# A helical minibinder against a DUF2442 domain-containing protein

The target, a DUF2442 domain-containing protein from Pseudomonadota: MSHAIINIISVEKMEDYRLHFTFNDNKQQTIDFKAFLTNTRHPDIRRYLDPEKFAEYRIEYGELIWGDYELCFPIIDLYRNQLDHNVTQEAAA

The starting binder, of 85 residues: MKEWQKEAEELAKFLLKVLEDIRNNVTKLDKKVERVIKIAERYLRSILDILEDDDSSDDFRPDIIWFLRVAFYSLDYVLNYIRNR

Computed backbone of the complex, before any changes:
Amino acid sequence: MSHAIINIISVEKMEDYRLHFTFNDNKQQTIDFKAFLTNTRHPDIRRYLDPEKFAEYRIEYGELIWGDYELCFPIIDLYRNQLDHNVTQEAAA
Amino acid sequence: MKEWQKEAEELAKFLLKVLEDIRNNVTKLDKKVERVIKIAERYLRSILDILEDDDSSDDFRPDIIWFLRVAFYSLDYVLNYIRNR
Repeated sequence: MSHAIINIISVEKMEDYRLHFTFNDNKQQTIDFKAFLTNTRHPDIRRYLDPEKFAEYRIEYGELIWGDYELCFPIIDLYRNQLDHNVTQEAAA
Repeated sequence: MKEWQKEAEELAKFLLKVLEDIRNNVTKLDKKVERVIKIAERYLRSILDILEDDDSSDDFRPDIIWFLRVAFYSLDYVLNYIRNR
């Protein structure tokens, strides 16, 4: 296969709403989730602005999950550090 | 309802139907695939809930686009799994 499946190997909690990822191809990303969480209007997502709830992330089968799947991100968005709200806001500036 | 809202509603209903057909017609889905289907269905139903409130649904356009993006990636994952097993 010419493309390997991308999985998260490790996540390290940084300050505020930042997480540091290492992927199975050894690429690293530090992603700030604050803009995404503050720009989302849906209450099931906004609850993760609570720092204690945000800290309760986990990795399942190489993917980042919160709660009972209330907040999930496509792995490609994490890999590229392209959360939709951040990209849309930056383009409008 | 604006045109983009009608399109989002139609797409969400269509994708929910596709996911229901997969659940009903494909046996022995592993646990990760069932989880991915559950995620997609959760986000698609959230779109429909938002669109039922015409007064505020335009404010949720970025949320709806994000929910559709997650659902689409989830469905793509499920379909590739089924074809490759």

The binder's second helix lay against the target's Glu60, Tyr61 and the loop from Tyr69 to Cys72. Its third helix met the target's Thr40 to Ile45, the largely nonpolar Phe36, Phe73 and Pro74, and the acidic Asp77 and Asp84. All structures and binding outcomes here were predicted by a model, and none was measured.

## Step 1: W66H

W66H, in the third helix, made the binder more likely to bind, by the model. Trp66 had spread across the target's Phe36, Phe73, Pro74, Asp77 and Asp84. The smaller histidine kept both phenylalanines and hydrogen-bonded to the backbone of the target's Cys72. A compact ring with a polar partner may suit this spot, although the whole pose also shifted. This design became the current lead.

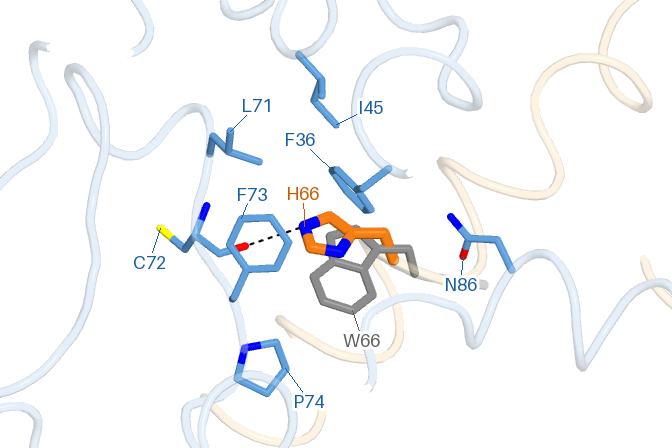
W66H near the target's Phe36, Cys72 and Phe73, with the old side chain gray, the new one orange and target residues blue. Here and below, any dashes link polar atoms that lie close in one sampled model; some don't hold up in repeat predictions, and the text doesn't count them.

## Step 2: R69K

With R69K, also in the third helix, predicted binding became less likely. Arg69 had formed a salt bridge with the target's Asp77 while packing on and hydrogen-bonding to His85. Lysine bridged to both Asp77 and Asp84 but left His85. Positive charge alone was apparently insufficient, and arginine's broad, flat guanidinium group may matter. Arg69 stayed.

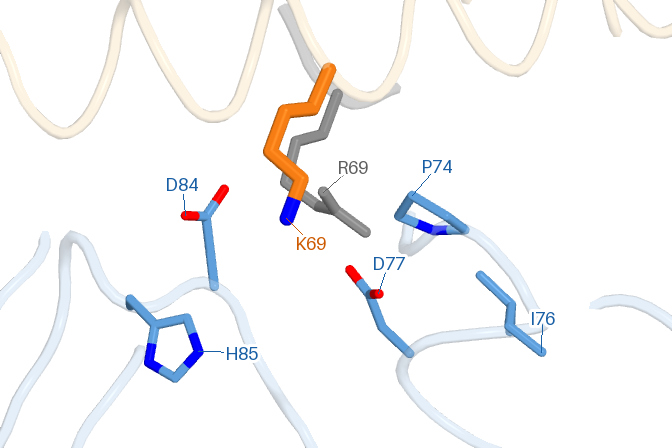
R69K beside the target's Asp77, Asp84 and His85.

## Step 3: F67Y

F67Y left the modelled chance of binding about the same. Phe67, in the third helix, had packed on the target's His42 and Ile45, whereas tyrosine kept only Ile45. The added hydroxyl brought no evident benefit and was not retained.

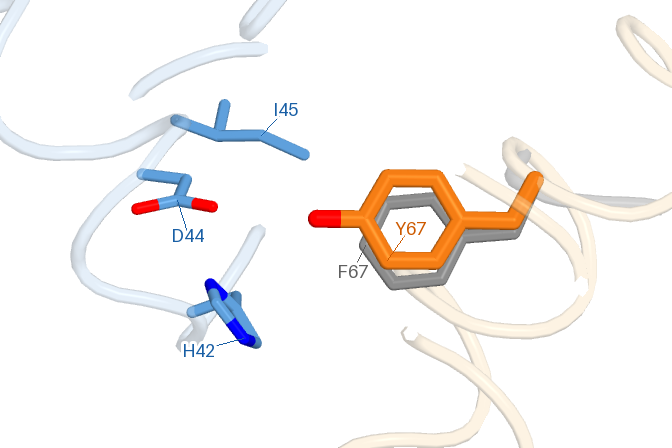
F67Y next to the target's His42 and Ile45.

## Step 4: R61F, R69L

The model judged the pair R61F and R69L less likely to bind. The binder's Arg61 had only grazed the target, and phenylalanine found no lasting partner. Leu69 still packed on the target's His85 but could supply neither the hydrogen bond to it nor the salt bridge to Asp77. That loss was the more plausible cause, and the pair was dropped.

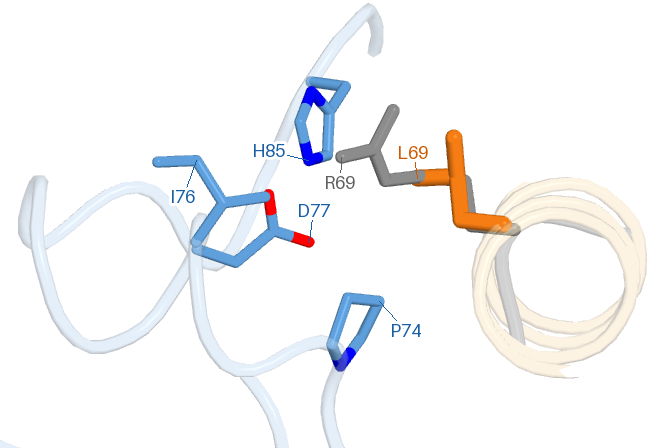
R69L with the target's Asp77 and His85.

## Step 5: R42Y, D59K, P62S, D63E

Together, R42Y, D59K, P62S and D63E lowered the predicted likelihood of binding. In the second helix, Tyr42 traded arginine's hydrogen bond to the target's Asp68 backbone for packing on Glu70. Lys59 gained a backbone hydrogen bond to the target's Arg41, and Ser62 rested on its Asn86. Glu63 preserved aspartate's bonds to the target backbone at Arg41 and His42, though not its packing on Arg41. These contacts revealed no clear culprit, and the current lead stood.

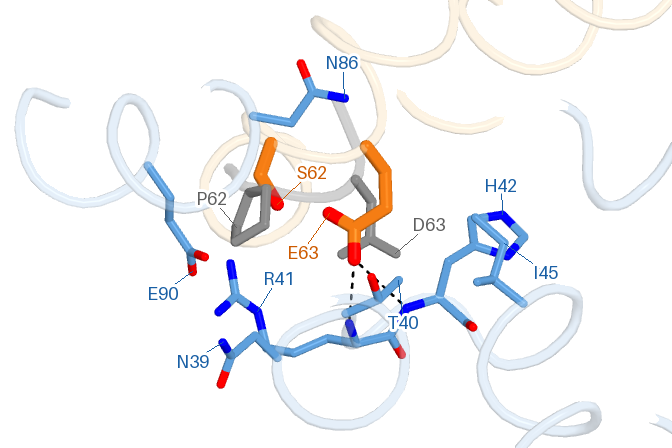
D63E and P62S near the target's Arg41, His42 and Asn86.

## Step 6: R35M, P62G

R35M with P62G produced a design far more likely to bind, by the model. Arg35, in the second helix, had engaged only the target's Tyr69, through packing and a hydrogen bond. Methionine lay across Glu60, Tyr61, Glu63 and Tyr69, its flexible nonpolar chain suited to aromatic rings and the carbon stems of glutamates. Nearby, the binder's Lys31 and Lys32 gained contacts with the target's Tyr61, and Lys32 formed a salt bridge with Glu63.

Gly62, like the proline before it, hardly met the target. The contacts thus pointed to Met35, though neither mutation was tested alone. Both entered the current lead.

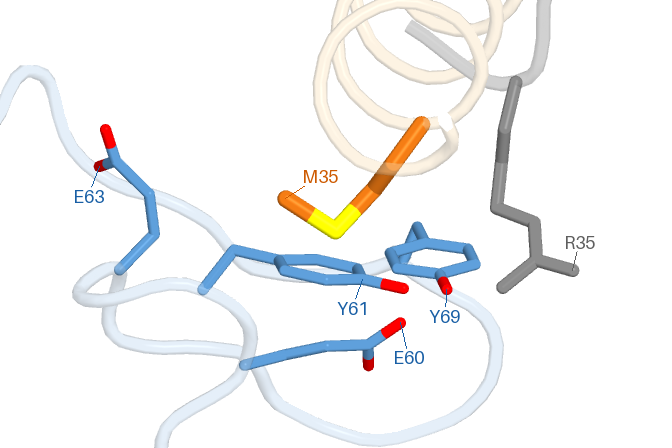
R35M among the target's Glu60, Tyr61, Glu63 and Tyr69.

## Step 7: Y43L, I50L, G62A, R69Y

Binding was predicted to be less likely after Y43L, I50L, G62A and R69Y. Leu43, in the second helix, lost tyrosine's hydrogen bonds to the target backbone at Glu70 and Cys72. Leu50 kept the contact with the target's His42, and Ala62 had no steady partner. Tyr69 of the binder packed on the target's Pro74, Asp77 and His85, but offered Asp77 a neutral hydrogen bond in place of a salt bridge. Either polar loss could have contributed, and the set was discarded.

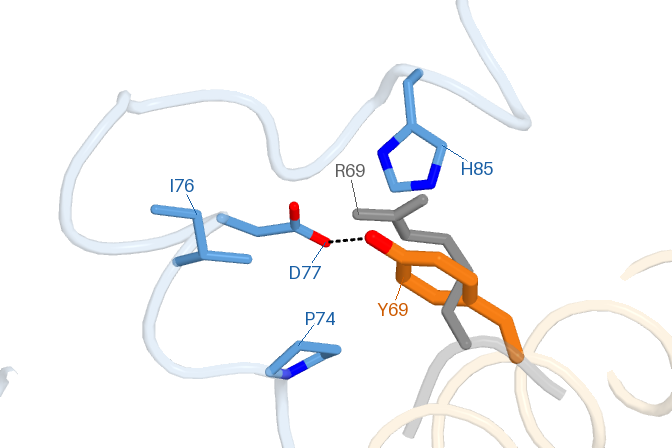
R69Y against the target's Pro74, Asp77 and His85.

## Step 8: K31W, V70I

K31W and V70I made the design far less likely to bind in the model. Trp31 packed on the target's Tyr61, as lysine had. Val70, in the third helix, had fitted against the target's Cys72, Phe73 and Pro74, and isoleucine lost Phe73. Added bulk at either position may have disturbed the fit, but the contacts changed little for so large a decline. Neither mutation was kept.

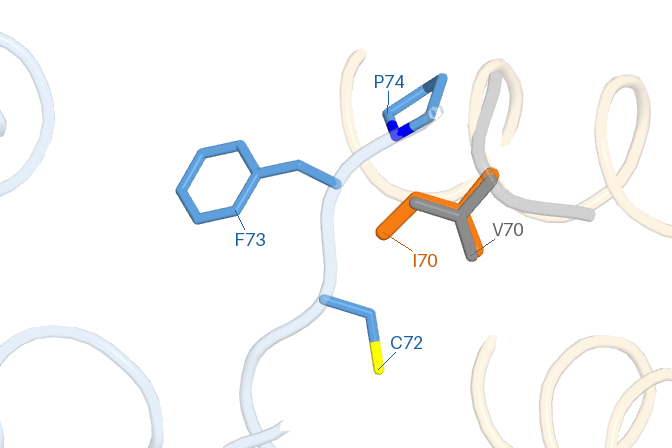
V70I at the target's Cys72, Phe73 and Pro74.

## Step 9: V36M, Y43Q, Y73S, N80D

The combination of V36M, Y43Q, Y73S and N80D raised the computed likelihood of binding. Met36 reached the target's Glu63, where valine had made no stable contact, and neighbouring Met35 gained its Ile65. Gln43 replaced tyrosine's contacts at the target's Glu70 and Cys72 with a hydrogen bond to the Tyr69 backbone. Ser73 kept the target's Pro74 but released Ile76, and Asp80 gave up asparagine's hydrogen bond to its His3.

Better packing along the second helix may have outweighed these losses, but the credit could not be divided. All four passed into the current lead.

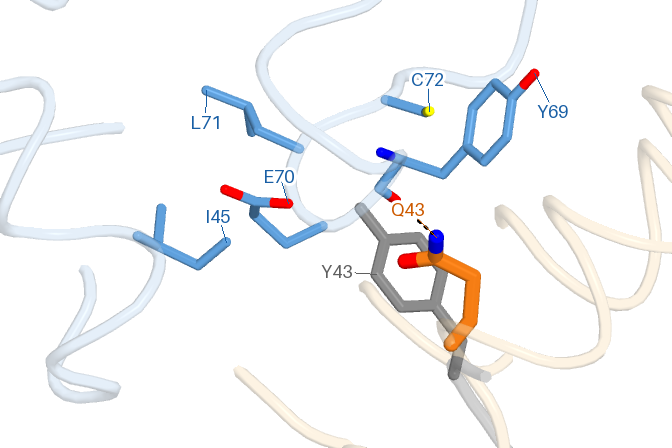
Y43Q along the target loop from Tyr69 to Cys72.

## Step 10: R42P, F60H, D63F, R69N

R42P, F60H, D63F and R69N sharply reduced the predicted chance of binding. Pro42 lost the salt bridge to the target's Asp44 and placed a helix breaker in the second helix. His60 kept the target's Arg41 but lost His42. Phe63 found new packing yet abandoned aspartate's hydrogen bonds to the target's His85 and its Arg41 and His42 backbone. Asn69 lost the salt bridges to the target's Asp77 and Asp84. Removing so many polar anchors at once probably explained the fall, and the variant was set aside.

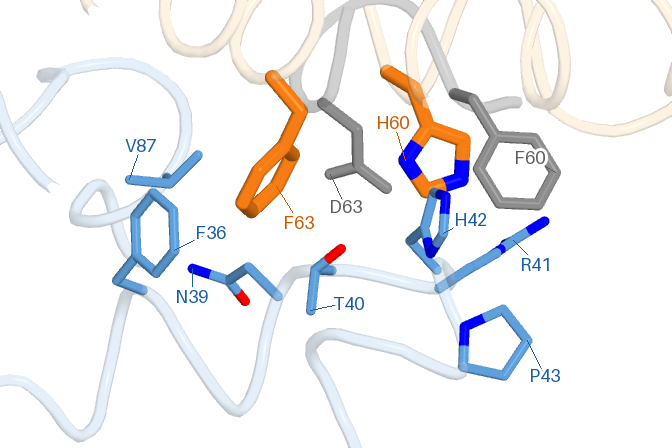
D63F and F60H around the target's Thr40, Arg41 and His42.

## Step 11: I39M, R42E, Q43M, S73E

A variant carrying I39M, R42E, Q43M and S73E was less likely to bind, by the model. Met39 preserved isoleucine's packing on the target's Ile65, Tyr69 and Cys72, while Met43 packed on Tyr69 without glutamine's hydrogen bond. Glu42 lost the salt bridge to the target's Asp44 and sat near Asp68. Glu73 gained hydrogen bonds to the target backbone but approached its Glu63. Repulsion from this acidic surface was a plausible cost, and the current lead was unchanged.

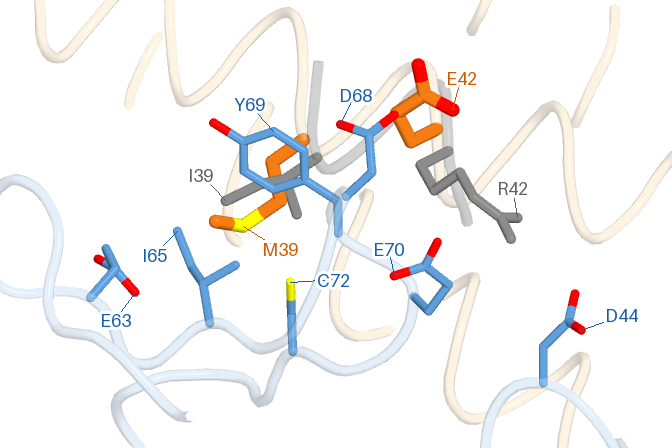
I39M and R42E near the target's Asp44, Ile65, Asp68 and Tyr69.

## Step 12: I39E, V70A

The model also gave I39E with V70A a lower chance of binding. Glu39, in the second helix, lost the target's Ile65 and Tyr69 and brought negative charge close to Glu63. Ala70 only brushed the target's Cys72 and Pro74. Both mutations thinned the nonpolar packing around that cysteine, which probably hurt, and neither was adopted.

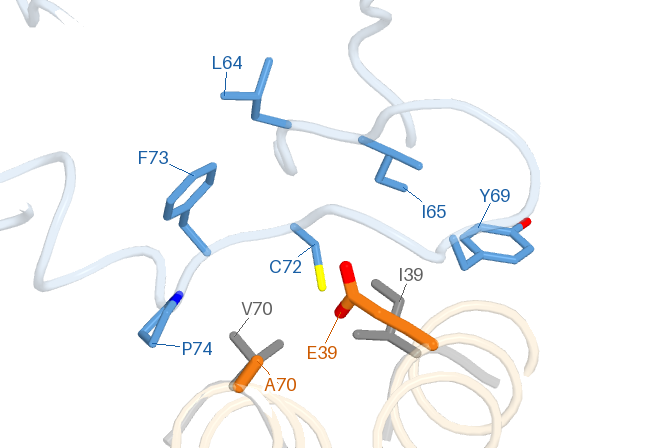
I39E and V70A facing the target's Ile65, Tyr69, Cys72 and Pro74.

## Step 13: K38L, I39L, G62P, F67I

Predicted binding was essentially unchanged by K38L, I39L, G62P and F67I. Leu38 lost lysine's contact with the target's Tyr69, Leu39 kept isoleucine's partners, and Ile67 held the target's Ile45 but not His42. Proline returned to position 62 with little contact and no net penalty, further suggesting that Met35 drove the gain in step 6. The current lead remained.

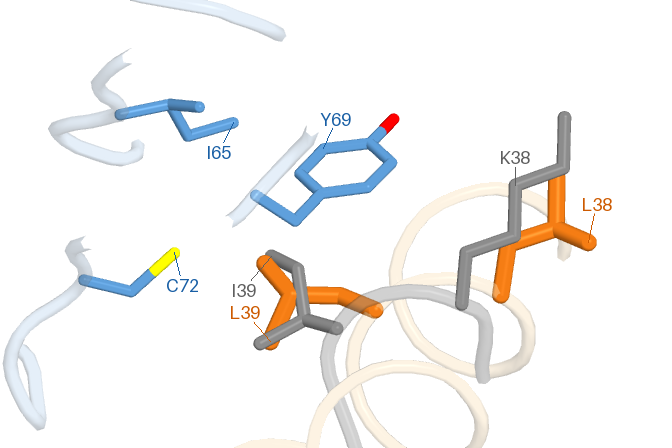
I39L and K38L by the target's Ile65, Tyr69 and Cys72.

## Step 14: K38Q, I39L, D59E, D63H

K38Q, I39L, D59E and D63H yielded a design the model found less likely to bind. The first three preserved their predecessors' contacts. His63 kept the bonds to the target backbone and added packing on His42 and Val87, but lost the hydrogen bond to His85. Aspartate's short, charged side chain may fit better here, although this was not tested alone. The mutations were dropped.

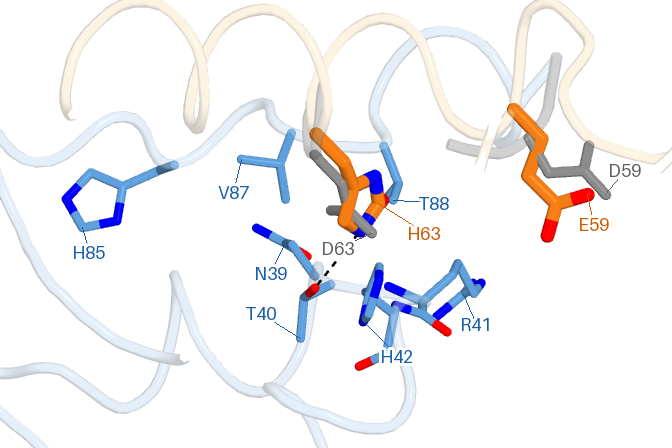
D63H and D59E near the target's Arg41, His42, His85 and Val87.

## Step 15: V70P

On its own, V70P lowered the modelled likelihood of binding. Proline kept the target's Cys72 and Pro74 but lost Phe73, and the binder's Tyr77 slipped off the target's Ile5. Lacking a backbone NH, proline may also have distorted the third helix. Val70 was retained.

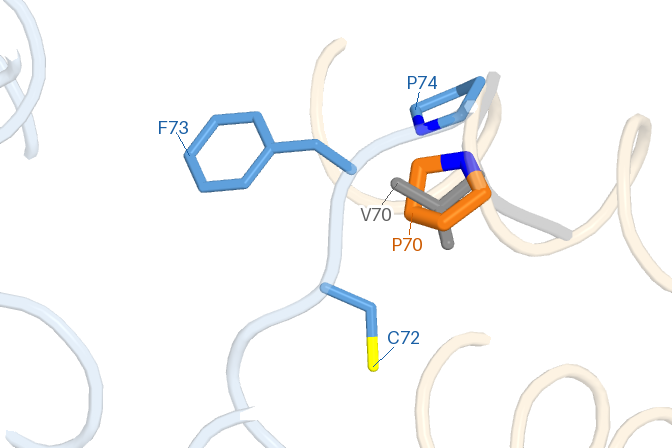
V70P against the target's Cys72, Phe73 and Pro74.

## Step 16: I50M, F60Y, G62S, V70I

With I50M, F60Y, G62S and V70I, the design was less likely to bind, by the model. Met50 added packing on the target's Arg41, Tyr60 lost its His42, and Ser62 hydrogen-bonded to its His85. Ile70 kept all of valine's partners this time, so losing the target's Phe73 could not explain every setback involving this position. Elsewhere, Met35 and Ser73 released the target's Ile65 and Pro74, respectively, perhaps reflecting a poorer overall fit. The set was not carried forward.

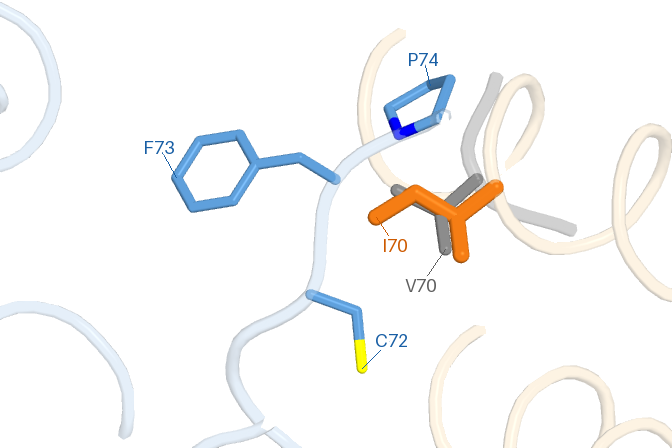
V70I beside the target's Cys72, Phe73 and Pro74.

## Step 17: K38A, F67L

K38A and F67L made little difference to the predicted chance of binding. Ala38 still touched the target's Tyr69, while Leu67 lost the target's His42 and only skimmed Ile45. Neither large side chain appeared essential, but the current lead was kept.

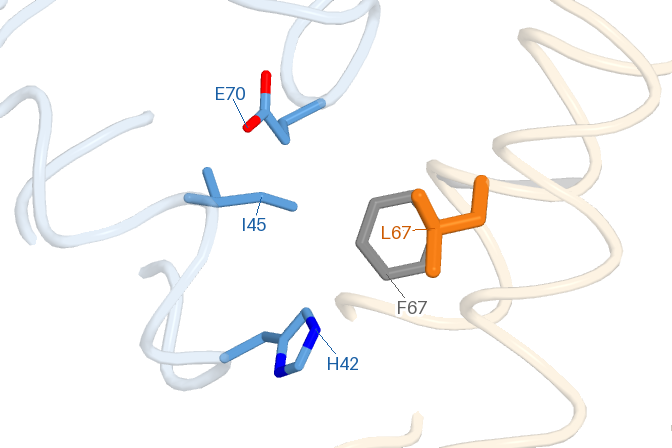
F67L near the target's His42 and Ile45.

## The final design

The best design came from step 9 and carried R35M, V36M, Y43Q, P62G, W66H, Y73S and N80D. By the model, it was far more likely to bind than the starting binder, and its interface was predicted with confidence.

Its sequence: MKEWQKEAEELAKFLLKVLEDIRNNVTKLDKKVEMMIKIAERQLRSILDILEDDDSSDDFRGDIIHFLRVAFSSLDYVLDYIRNR

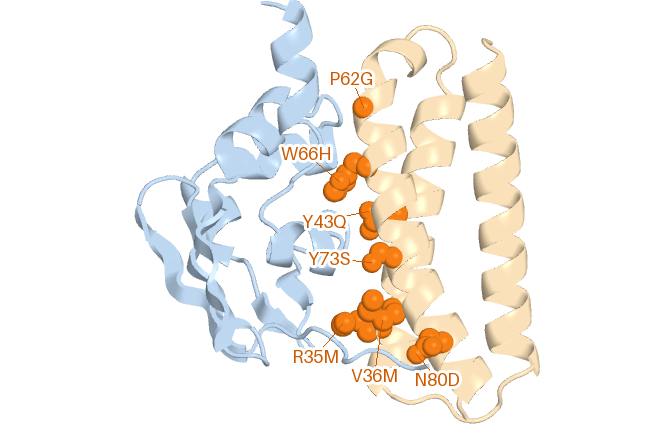
The final complex, with the target pale blue, the binder pale orange and side chains that differ from the start as orange spheres.

## What this target wants from a binder

Along the second helix, the predictions favored nonpolar side chains over the target's Tyr61, Ile65, Tyr69 and Cys72: methionine at binder position 35 and isoleucine, or possibly leucine, at 39. Met36 and Gln43 accompanied a gain but were not tested alone. Lys32 and Arg42 complemented the target's Glu63 and Asp44.

On the third helix, they favored Asp63 against the target backbone at Arg41 and His42, histidine over tryptophan at 66, arginine at 69 facing the target's Asp77 and Asp84, and valine at 70 against its Cys72 to Pro74. Binder positions 38 and 67 appeared tolerant.

The predictions disfavored replacing Arg69, even with lysine, and placing proline at 70. With less certainty, since the mutations came in groups, they also weighed against other replacements of Val70 or Asp63, proline at 42, and glutamate at 39, 42 or 73, close to the target's own acidic residues.